The residue I'd look at first on this target is a lysine in its C-terminal helix. It sits among greasy neighbours but carries a positive charge, so a binder has to satisfy both characters at once. The target is an Activator of Hsp90 ATPase homologue 1/2-like C-terminal domain-containing protein from Proteiniclasticum, and the binder is a nanobody. Every rise, fall or tie reported here is a computed estimate, as are the structures; nothing was measured.

Target sequence: MNKDAIKICVKLPAVTKTVYETMLDPTKICFWRVPKDMECTLHEFQPFVGGWIRISLTYLDDTQVGKTGEHTDTYHGRFMELKPYEKIVEELQFESAEESLKNRMTLTFLLEEIKEGTKLTVIHEGLPESISMKDNEQGWLEALEQLRKILLLKEETIL
Starting nanobody: QVQLVETGGGLVQAGGSLRLSCAASGNVNSNMAYGWYRQAPGKQRELVAAIASSGRTVYADSVQGRFTISRDNAKNAVYLQMNSLTPEDTAVYFCNAVGFSPLRRGRLLEYWGQGTQVTVSS

Predicted starting complex, target first:
């Protein structure tokens, strides 16, 4: 396990089935899985084991330099594990010519039923050393807040 | 557009209670969801409580059992009842509203109020 792991826990107002299905819904990825100051482009998102993932996050402020291009952070990978309503594991890599940014990252989502809905734990391991853990954590907090908002609007948040 | 106006903040002794109100106006509807967020000086804005369009609620761990969020769709109002207040609850409290955009197919529209100060003295 790499020392550069991020772990975040949030409560979501929906049962684990709804959360799981929302997180794996390609039509929802760019609403929530994006930091506040960026826009998201979904290139590939095949939610089955071995399925491809490819996403670009582009800074809205064109003075910012991305990890993989001028204003863009592009990454790709595969779904490694999908346990319905319980666990999602992705293996991801930034698309960069710079070798220090090519670390294989592991992204784990754990879903646990609680009285209020779902406790979601996000574990992001293997971040390149050049990437601030604080900035990456903030990006996840912003994304998870958007996920909560999507779930607040769904009619099936309680079964 | 939706405008949100918070009222009910103020100074209160530890152990006391306050009720915050948020009046929503403009293009509001019953499918909107609402939340109360707070921000203490030098800290990030954090969720305090949210209420889904379905009426389901969620609370931050730090306020669970002490705070109650509610909504009145007839009045387009959202409330936060805050009991057993402590100095750690001191912050600016913001009302938040979220809805799906009818014009941008599935896009979220988000609105914020100006905030109301809550100060809890020991």
């Amino acid at each position: 396990m790499n020392k550069d792991a991020i772990k975040i826990c949030v409560k979501l107002p929906a049962v684990t089935k709804t959360v799981y299905e929302t997180m794996l819904d390609p039509t929802k990825i760019c609403f929530w899985r994006v930091p506040k100051d960026m826009e998201c482009t979904l290139h590939e998102f095949q939610p089955f084991v071995g399925g491809w993932i490819r996403i670009s996050l582009t800074y809205l402020d064109d003075t910012q330099v991305g990890k993989t291009g001028e204003h863009t952070d592009t990454y790709h990978g595969r779904f490694m594990e999908l346990k319905p309503y319980e666990k999602i594991v992705e293996e991801l890599q930034f698309e960069s010519a710079e070798e220090s940014l090519k670390n294989r990252m592991t992204l784990t989502f754990l879903l646990e039923e609680i009285k209020e809905g779902t406790k979601l734990t996000v574990i992001h391991e293997g971040l390149p050393e050049s990437i601030s853990m604080k900035d990456n954590e903030q990006g996840w907090l912003e994304a998870l807040e958007q996920l909560r908002k999507i779930l607040l609007l769904k009619e099936e948040t309680i079964l | 557009q939706v405008q949100l106006v918070e009222t009910g903040g103020g100074l209160v002794q530890a152990g006391g209670s306050l009720r915050l109100s948020c009046a929503a106006s403009g293009n509001v509807n019953s499918n909107m969801a609402y939340g109360w967020y707070r921000q203490a000086p030098g800290k990030q804005r954090e969720l305090v409580a949210a209420i889904a369009s379905s009426g389901r609620t969620v609370y931050a761990d730090s306020v669970q059992g002490r705070f109650t969020i509610s909504r009145d769709n007839a009045k387009n109002a959202v409330y936060l009842q805050m009991n057993s207040l402590t100095p750690e609850d001191t912050a600016v409290y913001f009302c938040n509203a979220v809805g799906f955009s009818p014009l941008r197919r599935g896009r979220l529209l988000e609105y914020w109020g100006q905030g109301t100060q809550v100060t809890v003295s020991s």

Numbering simply runs along each chain, so it won't match the usual antibody schemes. That lysine is the target's K149, and in the starting model the binder's E110 (CDR3) forms a salt bridge with it. Nearby, the binder's A33 (CDR1), A50 and A52 (both CDR2) rest against the target's L152, while L108 (CDR3) covers I150 and F100 (CDR3) covers L153. At the other edge, D61 (framework) pairs with the target's K11, and V58 (CDR2) lies against K11 and P13. Each round below is compared with the working design, meaning the best one so far.

The first round is S53E/S54N/R56H, all in CDR2, and binding after it is predicted to be weaker. In the working design, S53 makes a backbone-to-backbone hydrogen bond with the target's L152, and R56 touches P13 and hydrogen-bonds to the backbone of E116. S54 has no lasting contact. The model can't place the new side chains reliably, so their contacts are unknown. One plausible factor is that S53E puts a negative charge beside a hydrophobic leucine, but the three replacements can't be separated. The working design stays as it was.

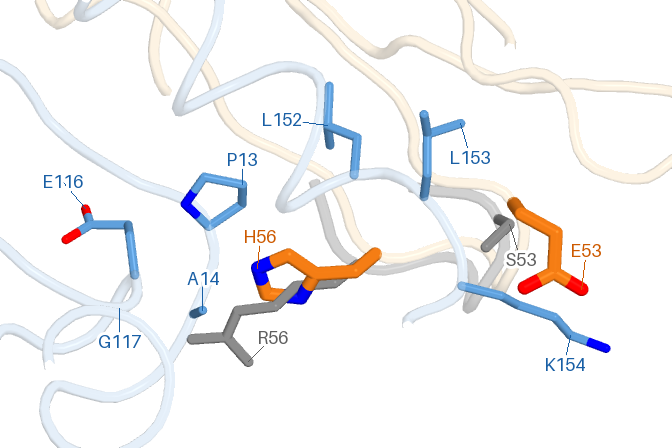
Close-up of R56H and S53E, with the old side chains in gray, the new ones in orange and target residues including P13, E116 and L152 in blue. In every panel, a dashed line is a polar contact in that particular model; some don't hold up in repeat predictions, and the text doesn't count them.

Next comes A52T/R56Q in CDR2 plus L108S in CDR3. With these three, the overall complex is predicted to be more loosely bound. A52 sits on the target's L152, R56 has the P13 and E116 contacts just described, and L108 covers I150. Again there is no trustworthy placement for the variant. Serine is smaller and more polar than leucine, so L108S probably gives up hydrophobic cover over I150, though the other two may contribute. None of the three is kept.

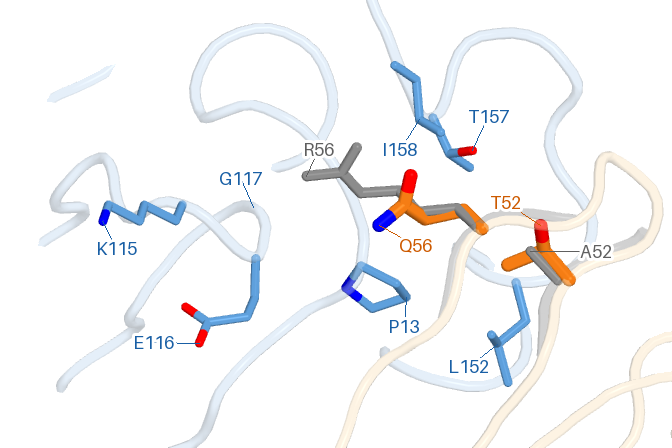
Close-up of R56Q and A52T, the variant laid onto the earlier design's pose, with target residues including P13, E116 and L152.

A52E goes in alone this time, and under it the interface is expected to become weaker. That makes it a cleaner test of the CDR2 position facing the target's L152. Alanine is small and nonpolar, which suits a leucine; glutamate is larger and charged, and likely pays a price for sitting there. The new contacts can't be read with confidence. A52 stays.

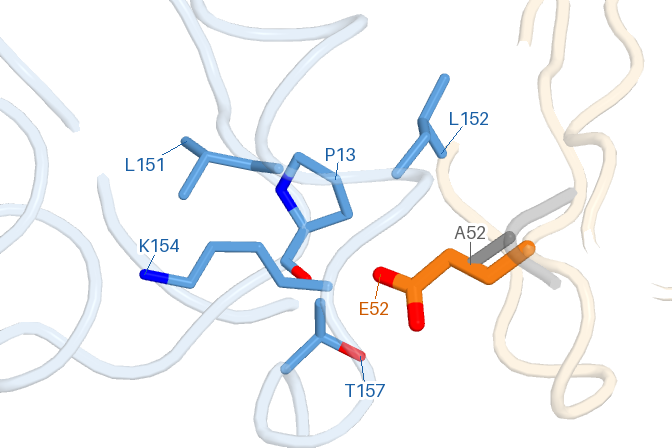
Close-up of A52E, the variant laid onto the earlier design's pose, with target residues including P13, L152 and K154.

Then V58Y in CDR2 with R107K/L108Q in CDR3. Summary for the trio: a predicted setback. V58 lies against the target's K11 and P13, L108 covers I150, and R107 makes only slight contact with F31. Glutamine is a polar stand-in for leucine over an isoleucine, which may be part of the problem. With no dependable pose and three changes at once, the blame can't be assigned, and the working design is unchanged.

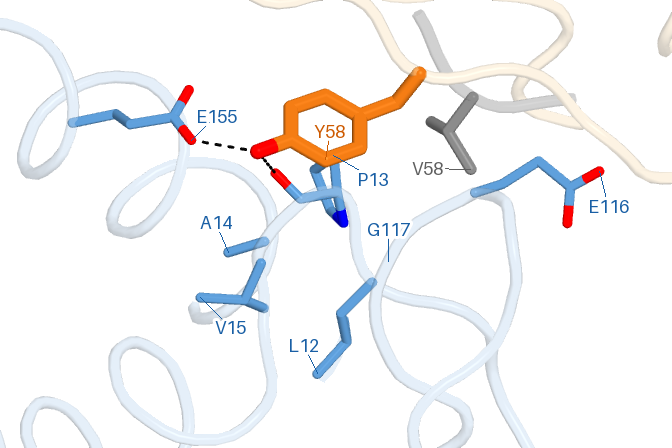
Close-up of V58Y, with target residues including P13, V15 and E116.

Now a single replacement in CDR3, G106Y. Note on this one: predicted binding goes up. Glycine has no side chain and only grazes the target's F31. Tyrosine lies against both C30 and F31, and an aromatic ring is a natural partner for a phenylalanine, so the added contact is the likely reason. Since nothing else changed, the gain belongs to this replacement. Y106 joins the working design.

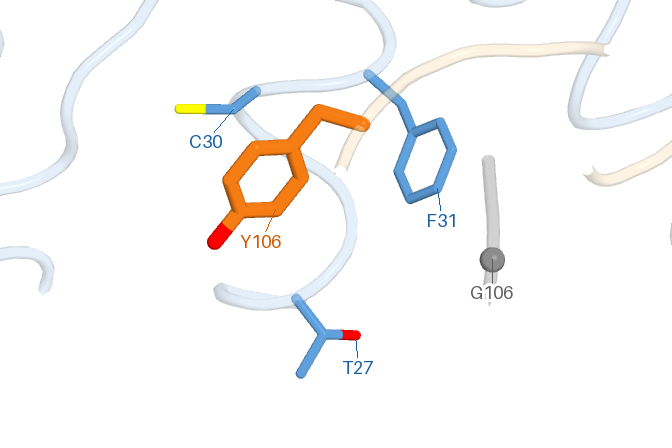
Close-up of G106Y, the old binder laid onto the new pose, with target residues T27, C30 and F31.

The following round is S53N in CDR2 with G99Y/L108Q in CDR3, and upon these replacements the complex is predicted to form far less readily. S53 and G99 make only light contact, with the target's L152 and L153 respectively, while L108 now lies against F31 and K149. L108Q again swaps a hydrophobic side chain for a polar one, and G99Y adds bulk where there was none. Either could hurt, and the uncertain pose doesn't say which. All three are dropped.

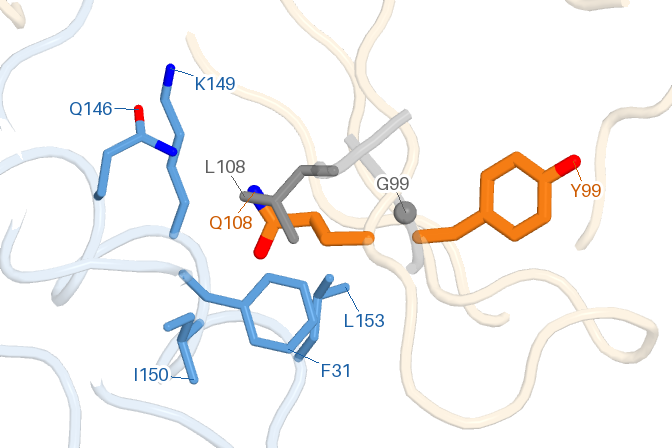
Close-up of L108Q and G99Y, with target residues including F31, K149, I150 and L153.

A52D/Y106E pairs a CDR2 change with one in CDR3. Binding after it is predicted to be much weaker. Both positions face hydrophobic parts of the target: A52 touches L152, and Y106 covers C30 and F31. Both replacements bring in a negative charge, and Y106E also removes the aromatic ring, so a loss of hydrophobic contact is a reasonable inference. The new pose is unreliable, and the two effects aren't separated. A52 and Y106 remain.

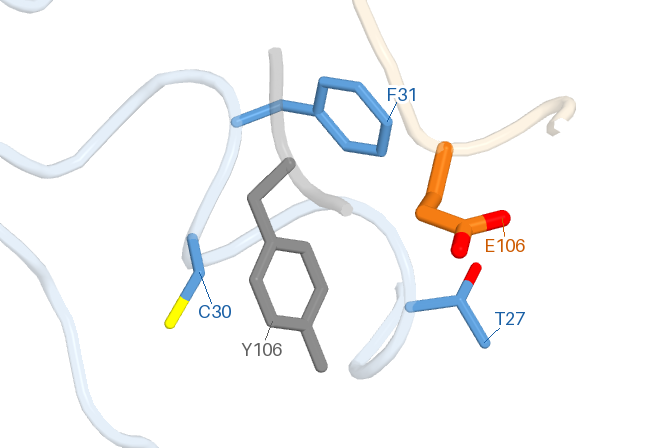
Close-up of Y106E, the variant laid onto the earlier design's pose, with target residues T27, C30 and F31.

Next is V58D in CDR2 with F100Y/R107K in CDR3. With these, the overall complex is predicted to be more tightly bound. V58 was only lightly touching the target's K11, P13 and R148; D58 forms a salt bridge with K11 and still lies on P13. Y100 keeps the old contact with L153 and adds F31, while K107 touches F31 and M38 as lightly as the arginine did. Elsewhere, the binder's Y37 gains a hydrogen bond to R148 and S53 gains one to the backbone of K154, while V98 leaves L153. An acid facing a lysine is the most obvious contribution, but this round doesn't isolate it. All three carry forward.

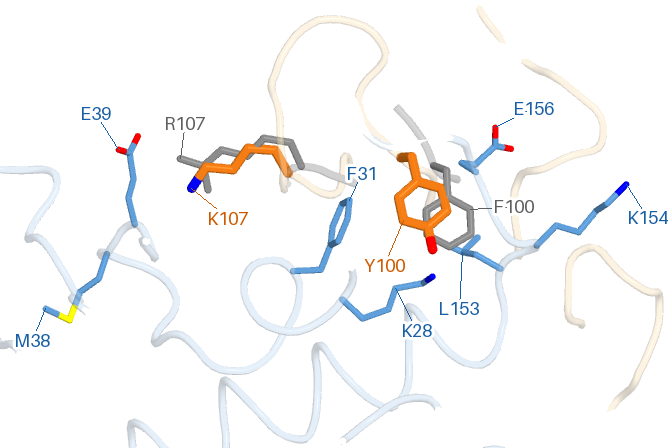
Close-up of F100Y and R107K, with target residues including F31, M38 and L153.

N31D, in CDR1, is another solo replacement. Under it, the interface is expected to become neither stronger nor weaker. N31 hydrogen-bonds to the target's E156; D31 loses that and only skims L153 and K154. An acid is a poor partner for a glutamate, so the lost bond makes sense, yet the prediction hardly moves. That bond probably contributes little. N31 stays in the working design.

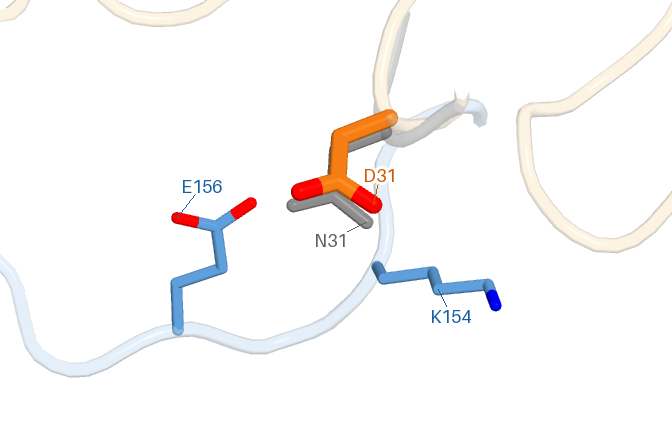
Close-up of N31D, with target residues K154 and E156.

R56D in CDR2 comes with R105L in CDR3. Summary: a neutral change, as predicted. R56 had been hydrogen-bonding to the backbone of the target's P13, and R105 lay against L159; neither new side chain keeps a lasting contact. L108 also leaves F31, while K107 picks up a hydrogen bond to the backbone of M38. Perhaps that gain offsets some of the losses, or the lost contacts were worth little. Neither replacement is kept.

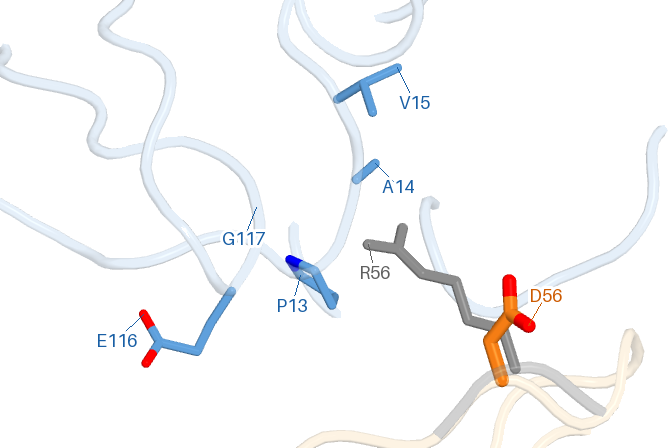
Close-up of R56D, with target residues including P13, A14 and E116.

L108M then tests the CDR3 leucine alone. Note on it: predicted binding goes down. L108 lies against the target's F31 and I150. M108 leaves F31 but touches Q146, K149, I150 and L153, a longer list of neighbours. The contacts don't explain the drop, so I'd only say that another hydrophobic side chain isn't automatically a substitute. L108 stays.

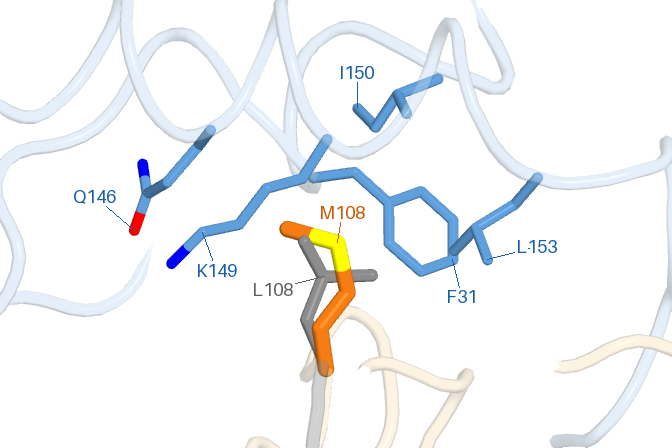
Close-up of L108M, with target residues including F31, Q146, K149, I150 and L153.

N31R in CDR1, D58S in CDR2 and L108Y in CDR3 arrive together, and upon them the complex is predicted to form far less readily. The working design has N31 bonded to E156, D58 paired with K11 and touching P13, and L108 on F31 and I150. Serine carries no charge, so D58S can't keep the salt bridge, a likely part of the loss. The new pose isn't dependable enough to divide up the rest. All three are rejected.

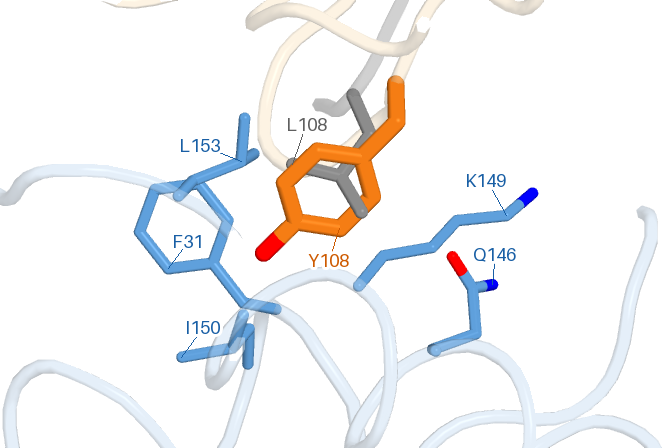
Close-up of L108Y, with target residues including F31, K149, I150 and L153.

The next pair is A33L in CDR1 and G99E in CDR3. Binding after it is predicted to be far stronger. A33 touched only the target's L152, whereas L33 reaches K149, L152 and L153. E99 has no lasting contact, and G99 had only a slight one with L153. D58 now pairs with R148 as well as K11, R56 touches L152, and K107 bonds to the backbone of M38. In exchange, A50 leaves L152, and S53 loses its bonds to L152 and K154. The larger hydrophobic side chain at 33 is the likeliest contributor, though G99E hasn't been tested apart from it. Both are kept.

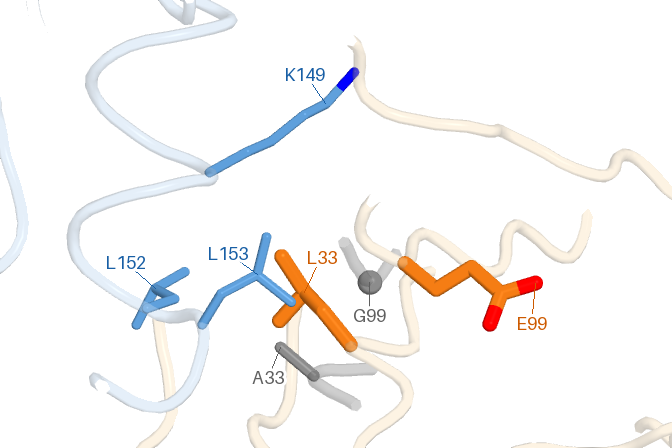
Close-up of A33L and G99E, with target residues K149, L152 and L153.

R56Y in CDR2 is combined with Y106I/K107H in CDR3. With these, the overall complex is predicted to be far more loosely bound. Y56 still touches P13 and L152 but loses R56's hydrogen bonds to the backbones of P13 and L151. I106 keeps C30 but trades F31 for E39 and C40, and H107 keeps its bond to M38's backbone and adds V34. N31 also touches K154. Meanwhile, D58 loses its salt bridge with K11, and Y59's backbone loses its hydrogen bond to the same lysine. Losing a charge pair plausibly matters, but which replacement causes it is unclear. The working design holds.

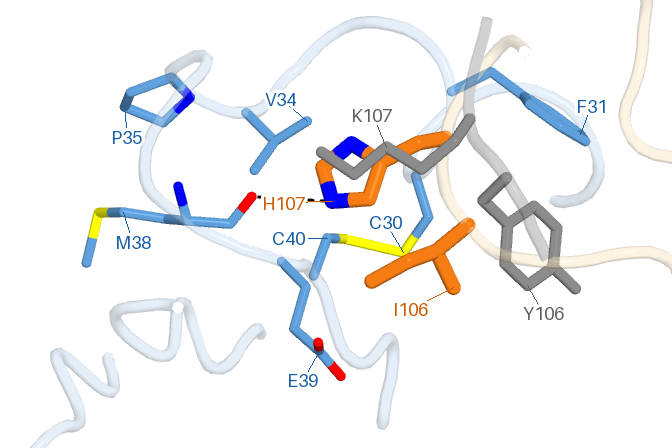
Close-up of Y106I and K107H, with target residues including C30, F31, V34, M38 and E39.

D58G isolates the CDR2 acid. Under it, the interface is expected to become far weaker. D58 pairs with the target's K11 and R148 and lies on P13; glycine has no side chain to do any of that. Y59's backbone bond to K11 disappears too. Removing the negative charge between two positive residues is the simplest reading. D58 stays.

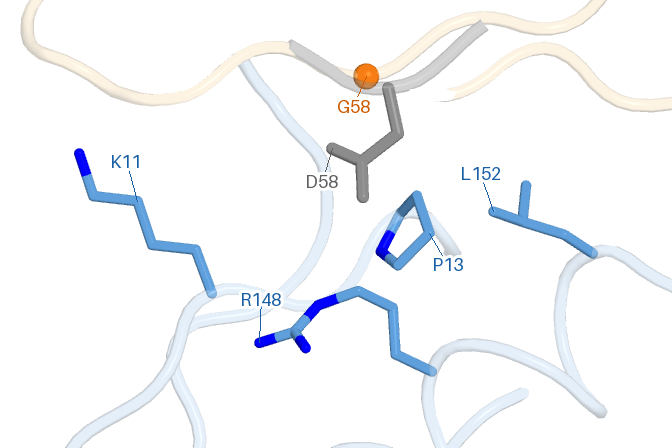
Close-up of D58G, with target residues K11, P13, R148 and L152.

R56A, also in CDR2, is tried alone. Summary: a neutral change, again as predicted. R56 bonds to the backbones of P13 and L151 and touches L152, whereas A56 has only slight contact with L152. Elsewhere, the binder's R104 forms a salt bridge with the target's E39, which may compensate. Even so, the long arginine doesn't look essential. R56 remains in the working design.

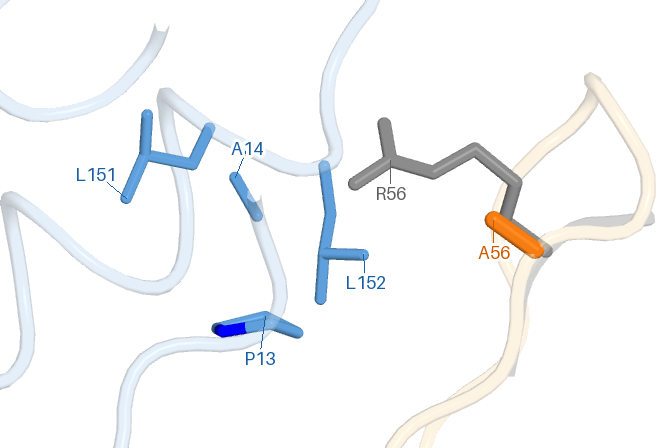
Close-up of R56A, with target residues P13, A14, L151 and L152.

That was the last round. The overall best is the design carrying A33L/V58D/G99E/F100Y/G106Y/R107K, predicted to bind far more strongly than the start.

Final design: QVQLVETGGGLVQAGGSLRLSCAASGNVNSNMLYGWYRQAPGKQRELVAAIASSGRTDYADSVQGRFTISRDNAKNAVYLQMNSLTPEDTAVYFCNAVEYSPLRRYKLLEYWGQGTQVTVSS

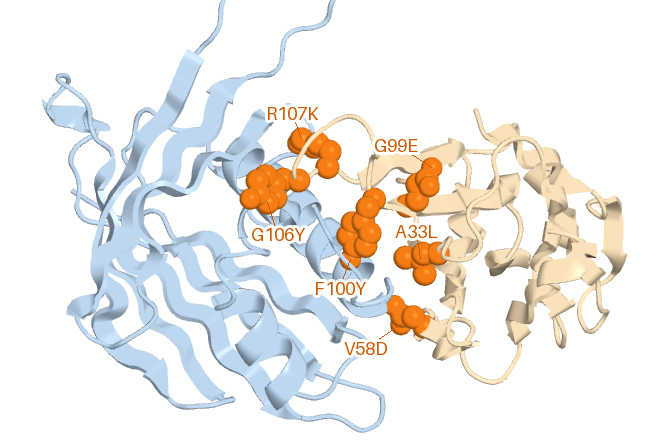
The whole final complex, with the target in pale blue, the binder in pale orange and the side chains that differ from the start as orange spheres.

So what does this target want from a binder? The predictions favor an acid at 58, facing K11 and R148: taking it away alone costs a lot. They also favor an aromatic at 106 over C30 and F31, where tyrosine beats glycine on its own, and the rounds that put glutamate or isoleucine there did far worse, although in company. At 108, keep leucine against K149 and I150. Methionine alone is worse, and every round with serine, glutamine or tyrosine there lost ground too.

Position 52 favors a small, nonpolar side chain against L152; glutamate alone hurts, and the rounds with threonine or aspartate also fell. Leucine at 33 and tyrosine at 100 look good for covering the hydrophobic patch around L152 and L153, but both arrived with other changes. E110 was never varied, and its salt bridges with K149 and K36 give good reason to leave it alone.

Positions 31 and 56 look more forgiving, since N31D and R56A each leave the prediction about level, though that doesn't clear every replacement there. The main things to avoid are charged or polar side chains against the hydrophobic patch, and losing the negative charge opposite K11 and R148. One place to watch is the binder's D61, which ends up near the target's E116, a pairing of like charges that no round tested.